User: The target is a DUF5133 domain-containing protein from Streptomyces: MLMANPATLRNLVKRYESLRSAHARLGTSESSRRLEDVSYTLCVTTGTRTVPDALAAAAARLGAVPSAGPLGTSAGPAEVQLTA
The starting antibody Fv is: VH: EVQLVESGGGLVQPGRSLRLSCTASGFTLRNHFMSWVRQAPGKGLEWVAEISNGIVFLHTEYAESVKGRFTISRDDSKSIVYLQMNSLRTEDTALYYCTRMIDPVLIKLDNEDDNKDVWGKGTTVTVSS VL: DIQMTQSPSSVSASVGDRVTITCRASQSIDSVLNWYQQKPGKAPKLLIYADSNLASGVPSRFSGSGSGTDFTLTISSLQPEDFASYFCQQVSLSSSTFGGGTKVEME

Folding the sequences together gives this model.
């Protein structure tokens, strides 16, 4: 069960969208780190362990249909790591 | 050259509709959030609407003054952003700019292109009896 | 949601003067605060982004400062080409809001 309000979740998804697009263009260590950070927050906020699950949970919470555009399997981690 | 060109403005009566077009060139539109900003004659700038890049959700935001009347949309295959303006009012009279604004999430990525905004020259909409 | 109060609405100044323009947010912002210059008949031009960074090609006499709710654009020594209107802009993940503008005009 998601505890974040819809506006907070929508803003987090927008951050992910921006960083995913930028990392695909830039491919730098900094863009990767930033994408990993937002991905972690997205997973924690949705109570999930992977970005695909987090996005599915966000879509369900927000009543949204995932885009048919270039969205595919994320190039980021398959699972958010919570340990060092 | 990165460029935005607006079109579709004109003189219309209150209650009518117009659709503005914004043609992008010199960059890949689908990577970017896009916005409309308007400026009434002799007045300041007013943000009107934003549309996401649609990678996860295609979502939009609107200024309260236009909610329910205006719709922003995009066709990335044609590199065009639209603003459908319904139920026009005299207070909608303005020069309408299409813009790619600075994205606050990307500012620290140390990339010159992501730290620049792009504005068109605008298209004039006049709503008058 | 966030209101931006910009002051003054206009200022009369002479070449060489120090000009200070302020914007106050209705609540503390974590978002980008930008400053734009606009001359009659032209699109706005970005001067300062992310509170204090100069945009490409902007002279060093322009500076931005502030945090939280209070932000300032300073022109250290006004030049003839600086007579224009200036706008602050708050850019958040959910919205964007401009200040009402400041017209800097020749005394």
């Amino acid at each position: 069960m998601l505890m974040a309000n819809p506006a907070t979740l929508r803003n987090l998804v927008k951050r992910y969208e921006s960083l995913r697009s930028a990392h695909a263009r830039l491919g730098t260590s900094e863009s990767s780190r930033r994408l990993e950070d937002v991905s972690y927050t997205l997973c924690v906020t949705t109570g999930t362990r992977t970005v695909p699950d987090a996005l599915a949970a966000a879509a369900a919470r927000l009543g949204a249909v995932p885009s048919a555009g270039p969205l595919g399997t994320s190039a980021g981690p398959a699972e958010v790591q919570l340990t060092a | 050259e990165v460029q935005l060109v607006e079109s579709g403005g004109g003189l219309v009566q209150p209650g009518r509709s117009l659709r503005l077009s914004c043609t992008a060139s010199g960059f890949t539109l689908r990577n970017h959030f896009m916005s409309w900003v308007r400026q009434a004659p002799g007045k300041g700038l007013e943000w009107v609407a934003e549309i996401s890049n649609g990678i996860v959700f295609l979502h939009t935001e609107y200024a309260e003054s236009v909610k329910g009347r205006f719709t922003i949309s995009r066709d990335d295959s044609k590199s065009i952003v639209y603003l459908q303006m319904n139920s026009l009012r005299t207070e909608d009279t303005a020069l309408y700019y299409c813009t790619r604004m600075i994205d606050p999430v990307l500012i620290k990525l140390d990339n010159e292109d992501d730290n620049k905004d792009v504005w068109g020259k605008g298209t004039t909409v006049t709503v008058s009896s | 949601d966030i209101q931006m109060t910009q002051s003054p609405s206009s200022v009369s100044a002479s070449v060489g003067d120090r000009v200070t323009i302020t914007c106050r947010a209705s609540q503390s912002i974590d978002s980008v605060l930008n400053w734009y210059q606009q001359k009659p008949g032209k699109a706005p031009k970005l001067l300062i982004y992310a509170d204090s960074n100069l945009a490409s090609g902007v002279p060093s006499r322009f500076s931005g400062s502030g945090s939280g709710t209070d932000f300032t654009l300073t022109i250290s020594s006004l030049q003839p080409e600086d007579f224009a209107s200036y706008f602050c802009q708050q850019v958040s993940l959910s919205s964007s809001t401009f200040g009402g503008g400041t017209k800097v005009e020749m005394e």

Model: Every structure, and every gain, loss or neutral effect, is a computational estimate rather than a measurement.

User: Numbering each chain sequentially, the first variant changes VH N to D at position 53 and K to N at position 108. VH N53 hydrogen-bonds to the backbone of target E17, and VH K108 grazes target R34. Should we expect an improvement?

Model: No, expect a decline, so the starting design remains the template. No reliable pose emerges. An acid beside target E17 may be repelled, but either change could be responsible.

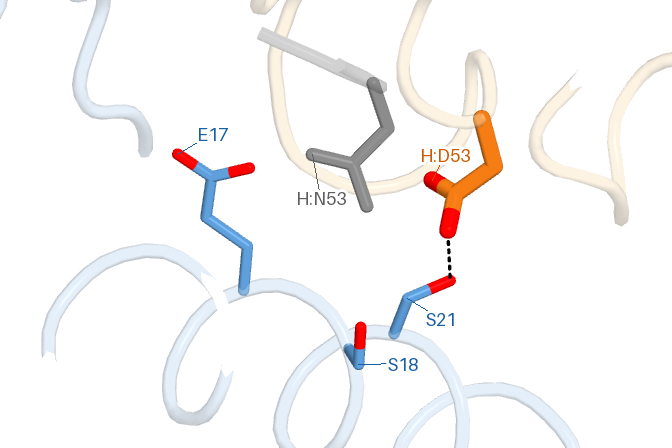
VH N to D at position 53 beside target E17, S18 and S21, with the old side chain gray, the new one orange and target residues blue. In every panel, a dashed line is a polar contact in that particular model; the discussion ignores those that don't recur across predictions.

User: VH L106 rests on target S18 and A22, and VH L109 on target L26, E30, S31 and R34. Characterise the outcome of L to S at position 106 with L to I at position 109.

Model: Impaired binding is predicted. The complex cannot be modelled with confidence. Serine may give up useful nonpolar surface, and isoleucine's branching may fit less well.

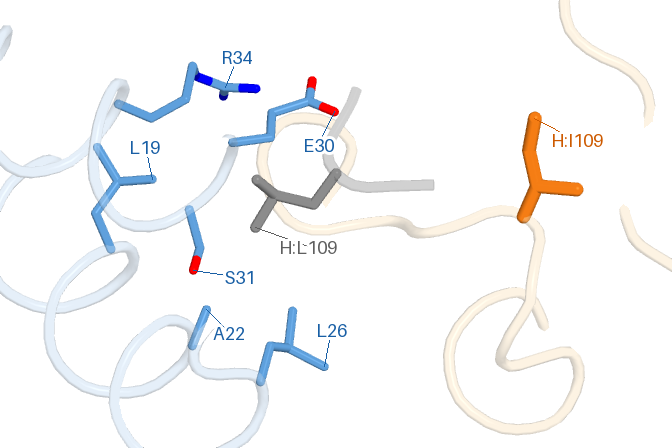
VH L to I at position 109, overlaid on the template's pose, near target L26, E30, S31 and R34.

User: Take VH N to D at position 31 and VL S to D at position 94. VH N31 lies against target R25, while VL S94 brushes target N11 and K14. How does this variant compare?

Model: It is predicted to bind more tightly and becomes the template. VL D94 forms a salt bridge with target R10, while VH D31 only skims target S21 and R25. Acids plausibly suit these basic surroundings, though neither change can be credited alone.

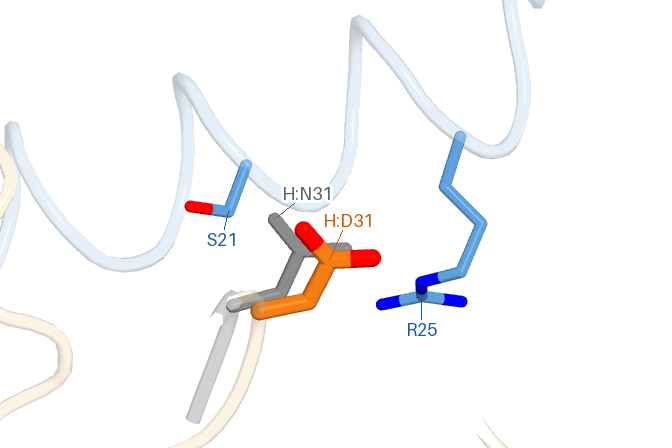
VH N to D at position 31 near target S21 and R25, with the old binder overlaid on the new pose.

User: VH F33 contacts target K14 and E17, and VH L106 covers target S18, L19 and A22. If we introduce F to Y at position 33 and L to T at position 106, should binding improve?

Model: No, a decline is expected. VH Y33 stays against target K14 and hydrogen-bonds to E17, VH T106 keeps the same neighbours, and VH D31 gains a hydrogen bond to target S21. These contacts do not explain the loss.

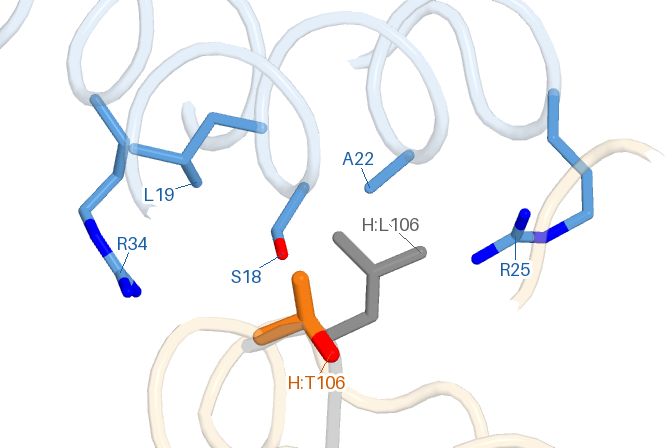
VH L to T at position 106 beside target S18, L19 and A22.

User: What is the outcome of VH N to L at position 53 with D to E at position 114? VH N53 bonds to the backbone of target E17, and VH D114 forms a salt bridge with target R25.

Model: Predicted binding is essentially unchanged, and the template stays. In a shifted pose, VH L53 leans on target E17 while VH F33 leaves it. VH E114 hardly reaches target R25, but VH D31 now pairs with that arginine and bonds to target S21, perhaps compensating.

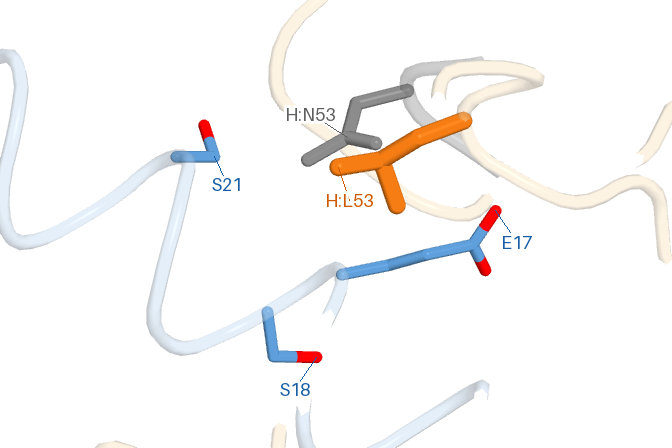
VH N to L at position 53 beside target E17, S18 and S21.

User: VH F33 touches target K14 and E17. VH V56 nestles among target V13, Y16, E17 and L55, its backbone bonding to E17. Describe binding with F to I at position 33 and V to I at position 56.

Model: It is predicted to be far weaker than the template's, with no dependable pose. Both replacements are hydrophobic, so shape may be the issue, through either the lost ring or the extra bulk at VH 56.

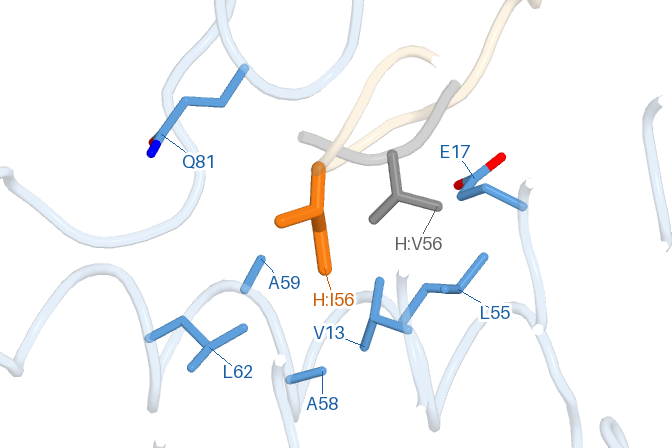
VH V to I at position 56 among target V13, E17, L55 and A59.

User: VH K108 grazes target E30 and R34, and VH D114 pairs with target R25. Should K to G at position 108 with D to F at position 114 help?

Model: Yes, improvement is expected, and both changes enter the template. VH F114 lies on target A22 and L26, while VH G108 just brushes target R34. VH D31 and D113 take over the salt bridging to target R25. The ring probably covers a nonpolar helical patch without leaving that arginine unpaired, though removing a lysine near target R34 may also help.

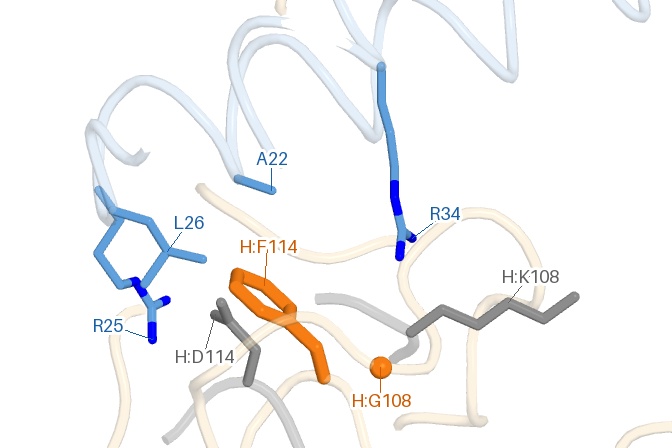
VH D to F at position 114 and K to G at position 108, with target A22, R25, L26 and R34.

User: Characterise VH R to S at position 30 with L to Y at position 58. VH R30 has no consistent target contact, and VH L58 only skims target S67.

Model: Severely impaired binding is predicted. VH S30 finds no steady partner, and VH Y58 grazes target A78. The pose shifts: VH D103 replaces VH E50 as partner to target K14, VH D31 loses its bridge to target R25, and VH V56 leaves target Y16. The bulkier tyrosine may disturb how CDR-H2 sits.

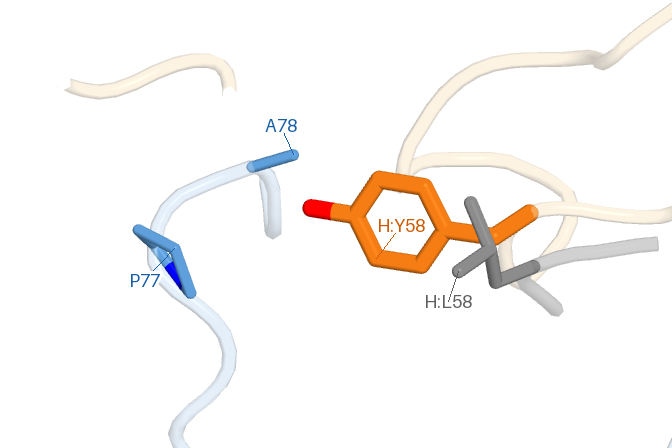
VH L to Y at position 58 near target P77 and A78, with the old binder overlaid on the new pose.

User: How does VH L to D at position 58 with VL L to E at position 93 compare? VH L58 skims target S67, while VL L93 rests on target A7 and N11 and bonds through its backbone to K14.

Model: It is predicted to bind much as the template does, and is not carried forward. VH D58 hydrogen-bonds to target S67 and, backbone to backbone, to V65. VL E93 keeps the leucine's contacts. VH H59 loses its packing against target K14, which may offset the gains.

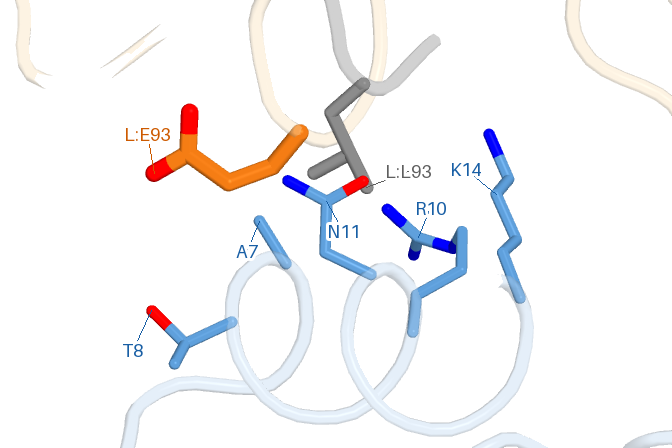
VL L to E at position 93 beside target A7, N11 and K14.

User: VH H59 lies on target K14 and hydrogen-bonds to E17, and VH L109 sits among target L26, E30, S31 and R34. Should we expect a gain from H to D at position 59 and L to Q at position 109?

Model: No, expect a steep decline. VH D59 forms salt bridges with target R10 and K14, but the pose moves, and VH D31, E50 and E61 lose theirs to target R25, K14 and R10 respectively. VH Q109 no longer rests on target E30. The new acid may compete with existing ones, and glutamine may be too polar for the leucine's site.

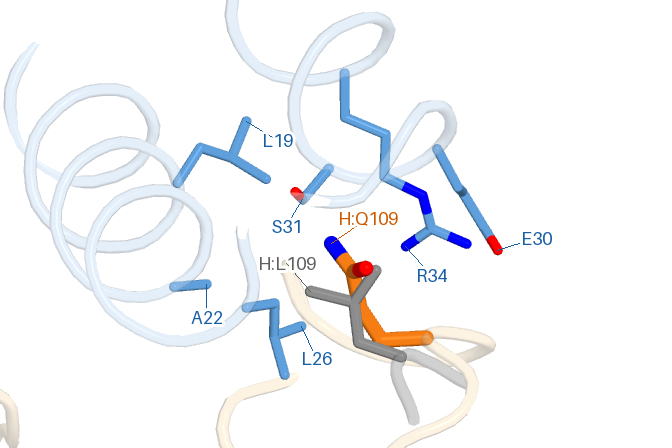
VH L to Q at position 109 among target L26, E30, S31 and R34.

User: What follows from VH R to L at position 30 and F to L at position 114? VH R30 has no steady partner, and VH F114 covers target A22 and L26.

Model: Impaired binding is predicted. VH L30 also makes no lasting contact, and VH L114 only brushes target R25 and L26. Leucine seems too small to cover the patch as the ring does, although that change is not isolated.

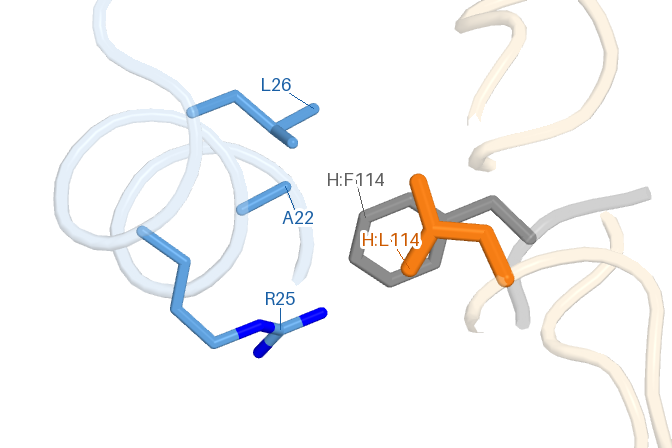
VH F to L at position 114 beside target A22, R25 and L26.

User: VH I55 leans on target R20, and VH L109 on target L26, E30, S31 and R34. Describe the variant with I to E at position 55 and L to N at position 109.

Model: It is predicted to bind far more weakly than the template. There is no trustworthy pose to inspect, but both changes put polar groups where hydrocarbon meets the target, so lost hydrophobic packing is a reasonable guess.

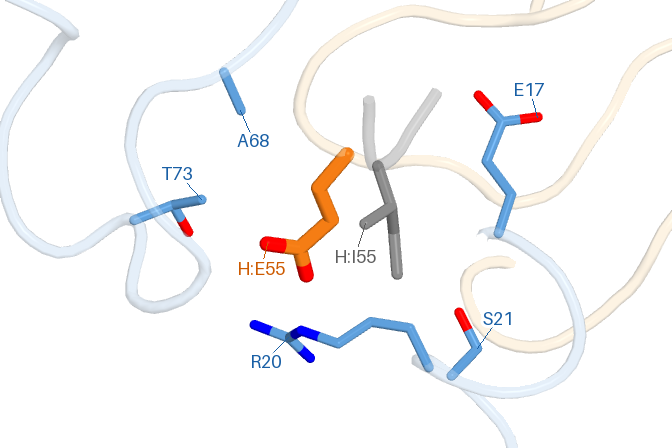
VH I to E at position 55, overlaid on the template's pose, near target E17, R20 and S21.

User: VH N53 bonds to the backbone of target E17, while VL L33 has no regular target contact. Would VH N to I at position 53 with VL L to F at position 33 improve the binder?

Model: No, expect no meaningful change, so the template stands. VH I53 rests on target S18, and VL F33 remains unengaged. Target K14 loses VH F33 and E50, while VH D31 gains target S21 and VH V105 gains S18. Again, the asparagine's hydrogen bond appears replaceable by nonpolar contact.

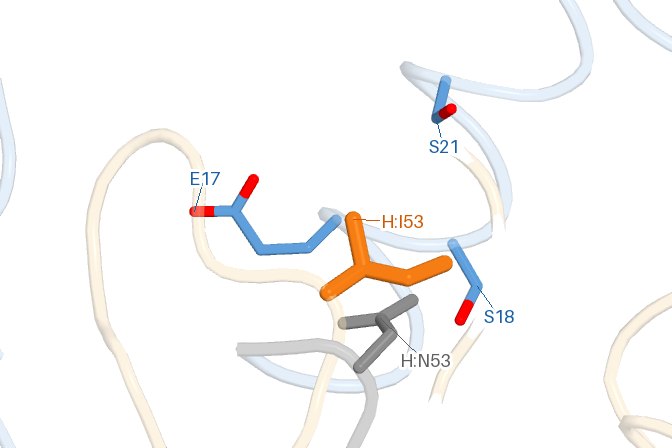
VH N to I at position 53 beside target E17, S18 and S21.

User: Characterise VH R to S at position 30 with VL D to S at position 94. In the current template, neither old residue touches the target consistently.

Model: Improved binding is predicted, making this the template. VH S30 grazes target S21, the restored VL S94 grazes target R10 and K14, and VH D113 loses its bridge to target R25. The contacts offer no clear explanation. Since the same VH serine accompanies VH Y58 earlier, the tyrosine looks the likelier cause of that decline.

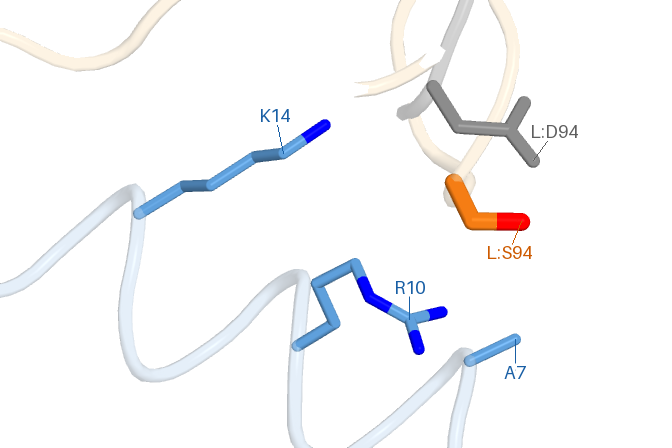
VL D to S at position 94 near target A7, R10 and K14.

User: VH F33 contacts target K14 and E17. VH F57 lies among target V13, A59, A64 and P66, its backbone bonding to E17. How does F to E at position 33 with F to T at position 57 compare?

Model: Modelled binding is weaker than the template's. VH E33 forms a salt bridge with target K14, but VH T57 keeps only the backbone bond, and VH N53 and H59 lose their bonds to target E17. The new charge pair probably cannot replace the rings' packing.

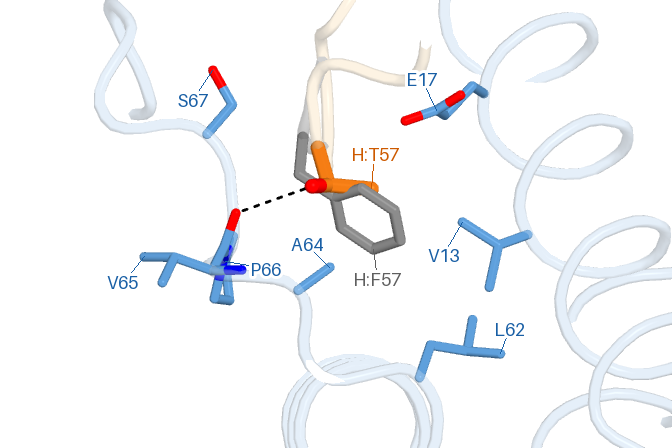
VH F to T at position 57 among target V13, E17, A64 and P66.

User: The backbone of VH G54 bonds to target S67, and VL L93 now only brushes target N11 and K14. Should VH G to R at position 54 with VL L to K at position 93 help?

Model: No, expect a large decline. Neither new residue holds a target contact, and target E17 loses its interactions with VH F33, N53 and H59. Glycine may permit a turn that CDR-H2 needs, and lysine may be unwelcome near target K14.

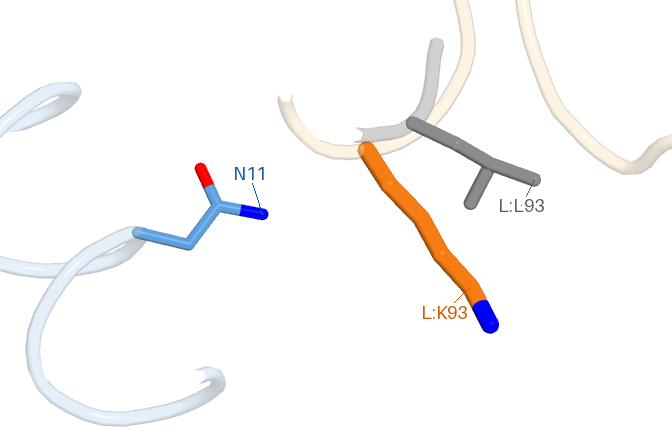
VL L to K at position 93 near target N11, with the old binder overlaid on the new pose.

User: VH V105 rests on target R15 and L19 with a backbone bond to R34, and VH F114 covers target A22 and L26. What is the outcome of V to I at position 105 with F to R at position 114?

Model: Greatly impaired binding is predicted. VH I105 keeps the valine's contacts, while VH R114 leaves the nonpolar patch and lies against target R25. Charge repulsion and lost ring packing are likely causes, though the larger isoleucine may contribute.

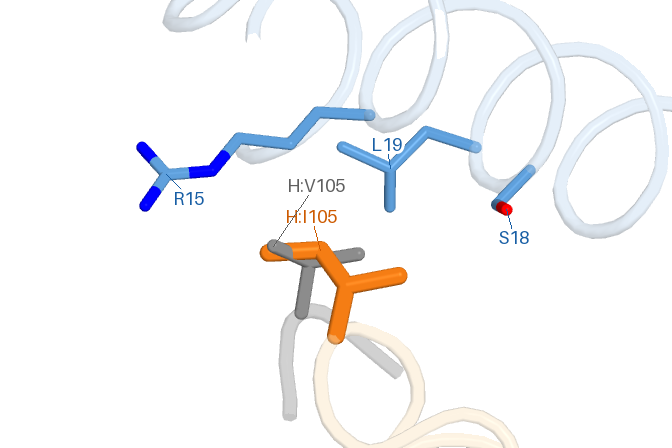
VH V to I at position 105 beside target R15, S18 and L19.

User: Describe binding with VH V to L at position 105 and D to R at position 110. VH V105 has those same contacts, and VH D110 skims target L26.

Model: It is predicted to be far weaker than the template's. VH L105 keeps target R15 and R34 but loses L19, VH R110 still skims target L26, and VH V56 and F57 pick up the target's tail. Leucine may fit poorly, or added positive charge may disfavour this arginine-rich face.

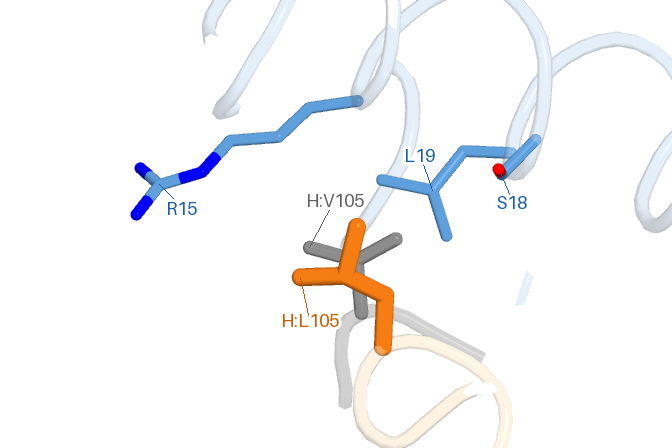
VH V to L at position 105 beside target R15, S18 and L19.

User: Which design is best overall?

Model: The current template: VH: EVQLVESGGGLVQPGRSLRLSCTASGFTLSDHFMSWVRQAPGKGLEWVAEISNGIVFLHTEYAESVKGRFTISRDDSKSIVYLQMNSLRTEDTALYYCTRMIDPVLIGLDNEDFNKDVWGKGTTVTVSS VL: DIQMTQSPSSVSASVGDRVTITCRASQSIDSVLNWYQQKPGKAPKLLIYADSNLASGVPSRFSGSGSGTDFTLTISSLQPEDFASYFCQQVSLSSSTFGGGTKVEME

It carries VH R to S at position 30, N to D at position 31, K to G at position 108 and D to F at position 114, with VL back at its starting sequence. It is predicted to bind far better than the start, with moderate confidence in the modelled interface.

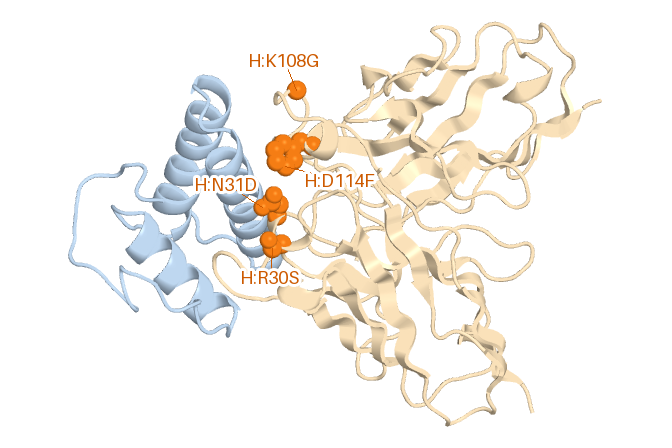
The whole final complex, with the target pale blue, the binder pale orange and side chains that differ from the start as orange spheres.

User: What does this target want from a binder?

Model: The predictions favour well-fitted hydrophobic side chains bordered by acids, though paired changes leave individual contributions uncertain. In CDR-H3, that means VH V105 on target R15 and L19, VH L106 on target S18, L19 and A22, VH L109 between target L26 and R34, and an aromatic ring at VH 114 over target A22 and L26.

Around target E17, they favour VH F33, G54, I55, V56 and F57, the last reaching target V13 and the loop at A64 and P66, with VH H59 supplying a hydrogen bond to E17. VH 53 appears to accept asparagine, leucine or isoleucine. The acids VH D31, E50 and E61 pair with target R25, K14 and R10.

The predictions disfavour variants that shrink the hydrophobic anchors or make them polar, enlarge VH 56, 58 or 105, or add positive charge facing this basic surface. An extra salt bridge does not appear worth displacing existing ones or giving up packing.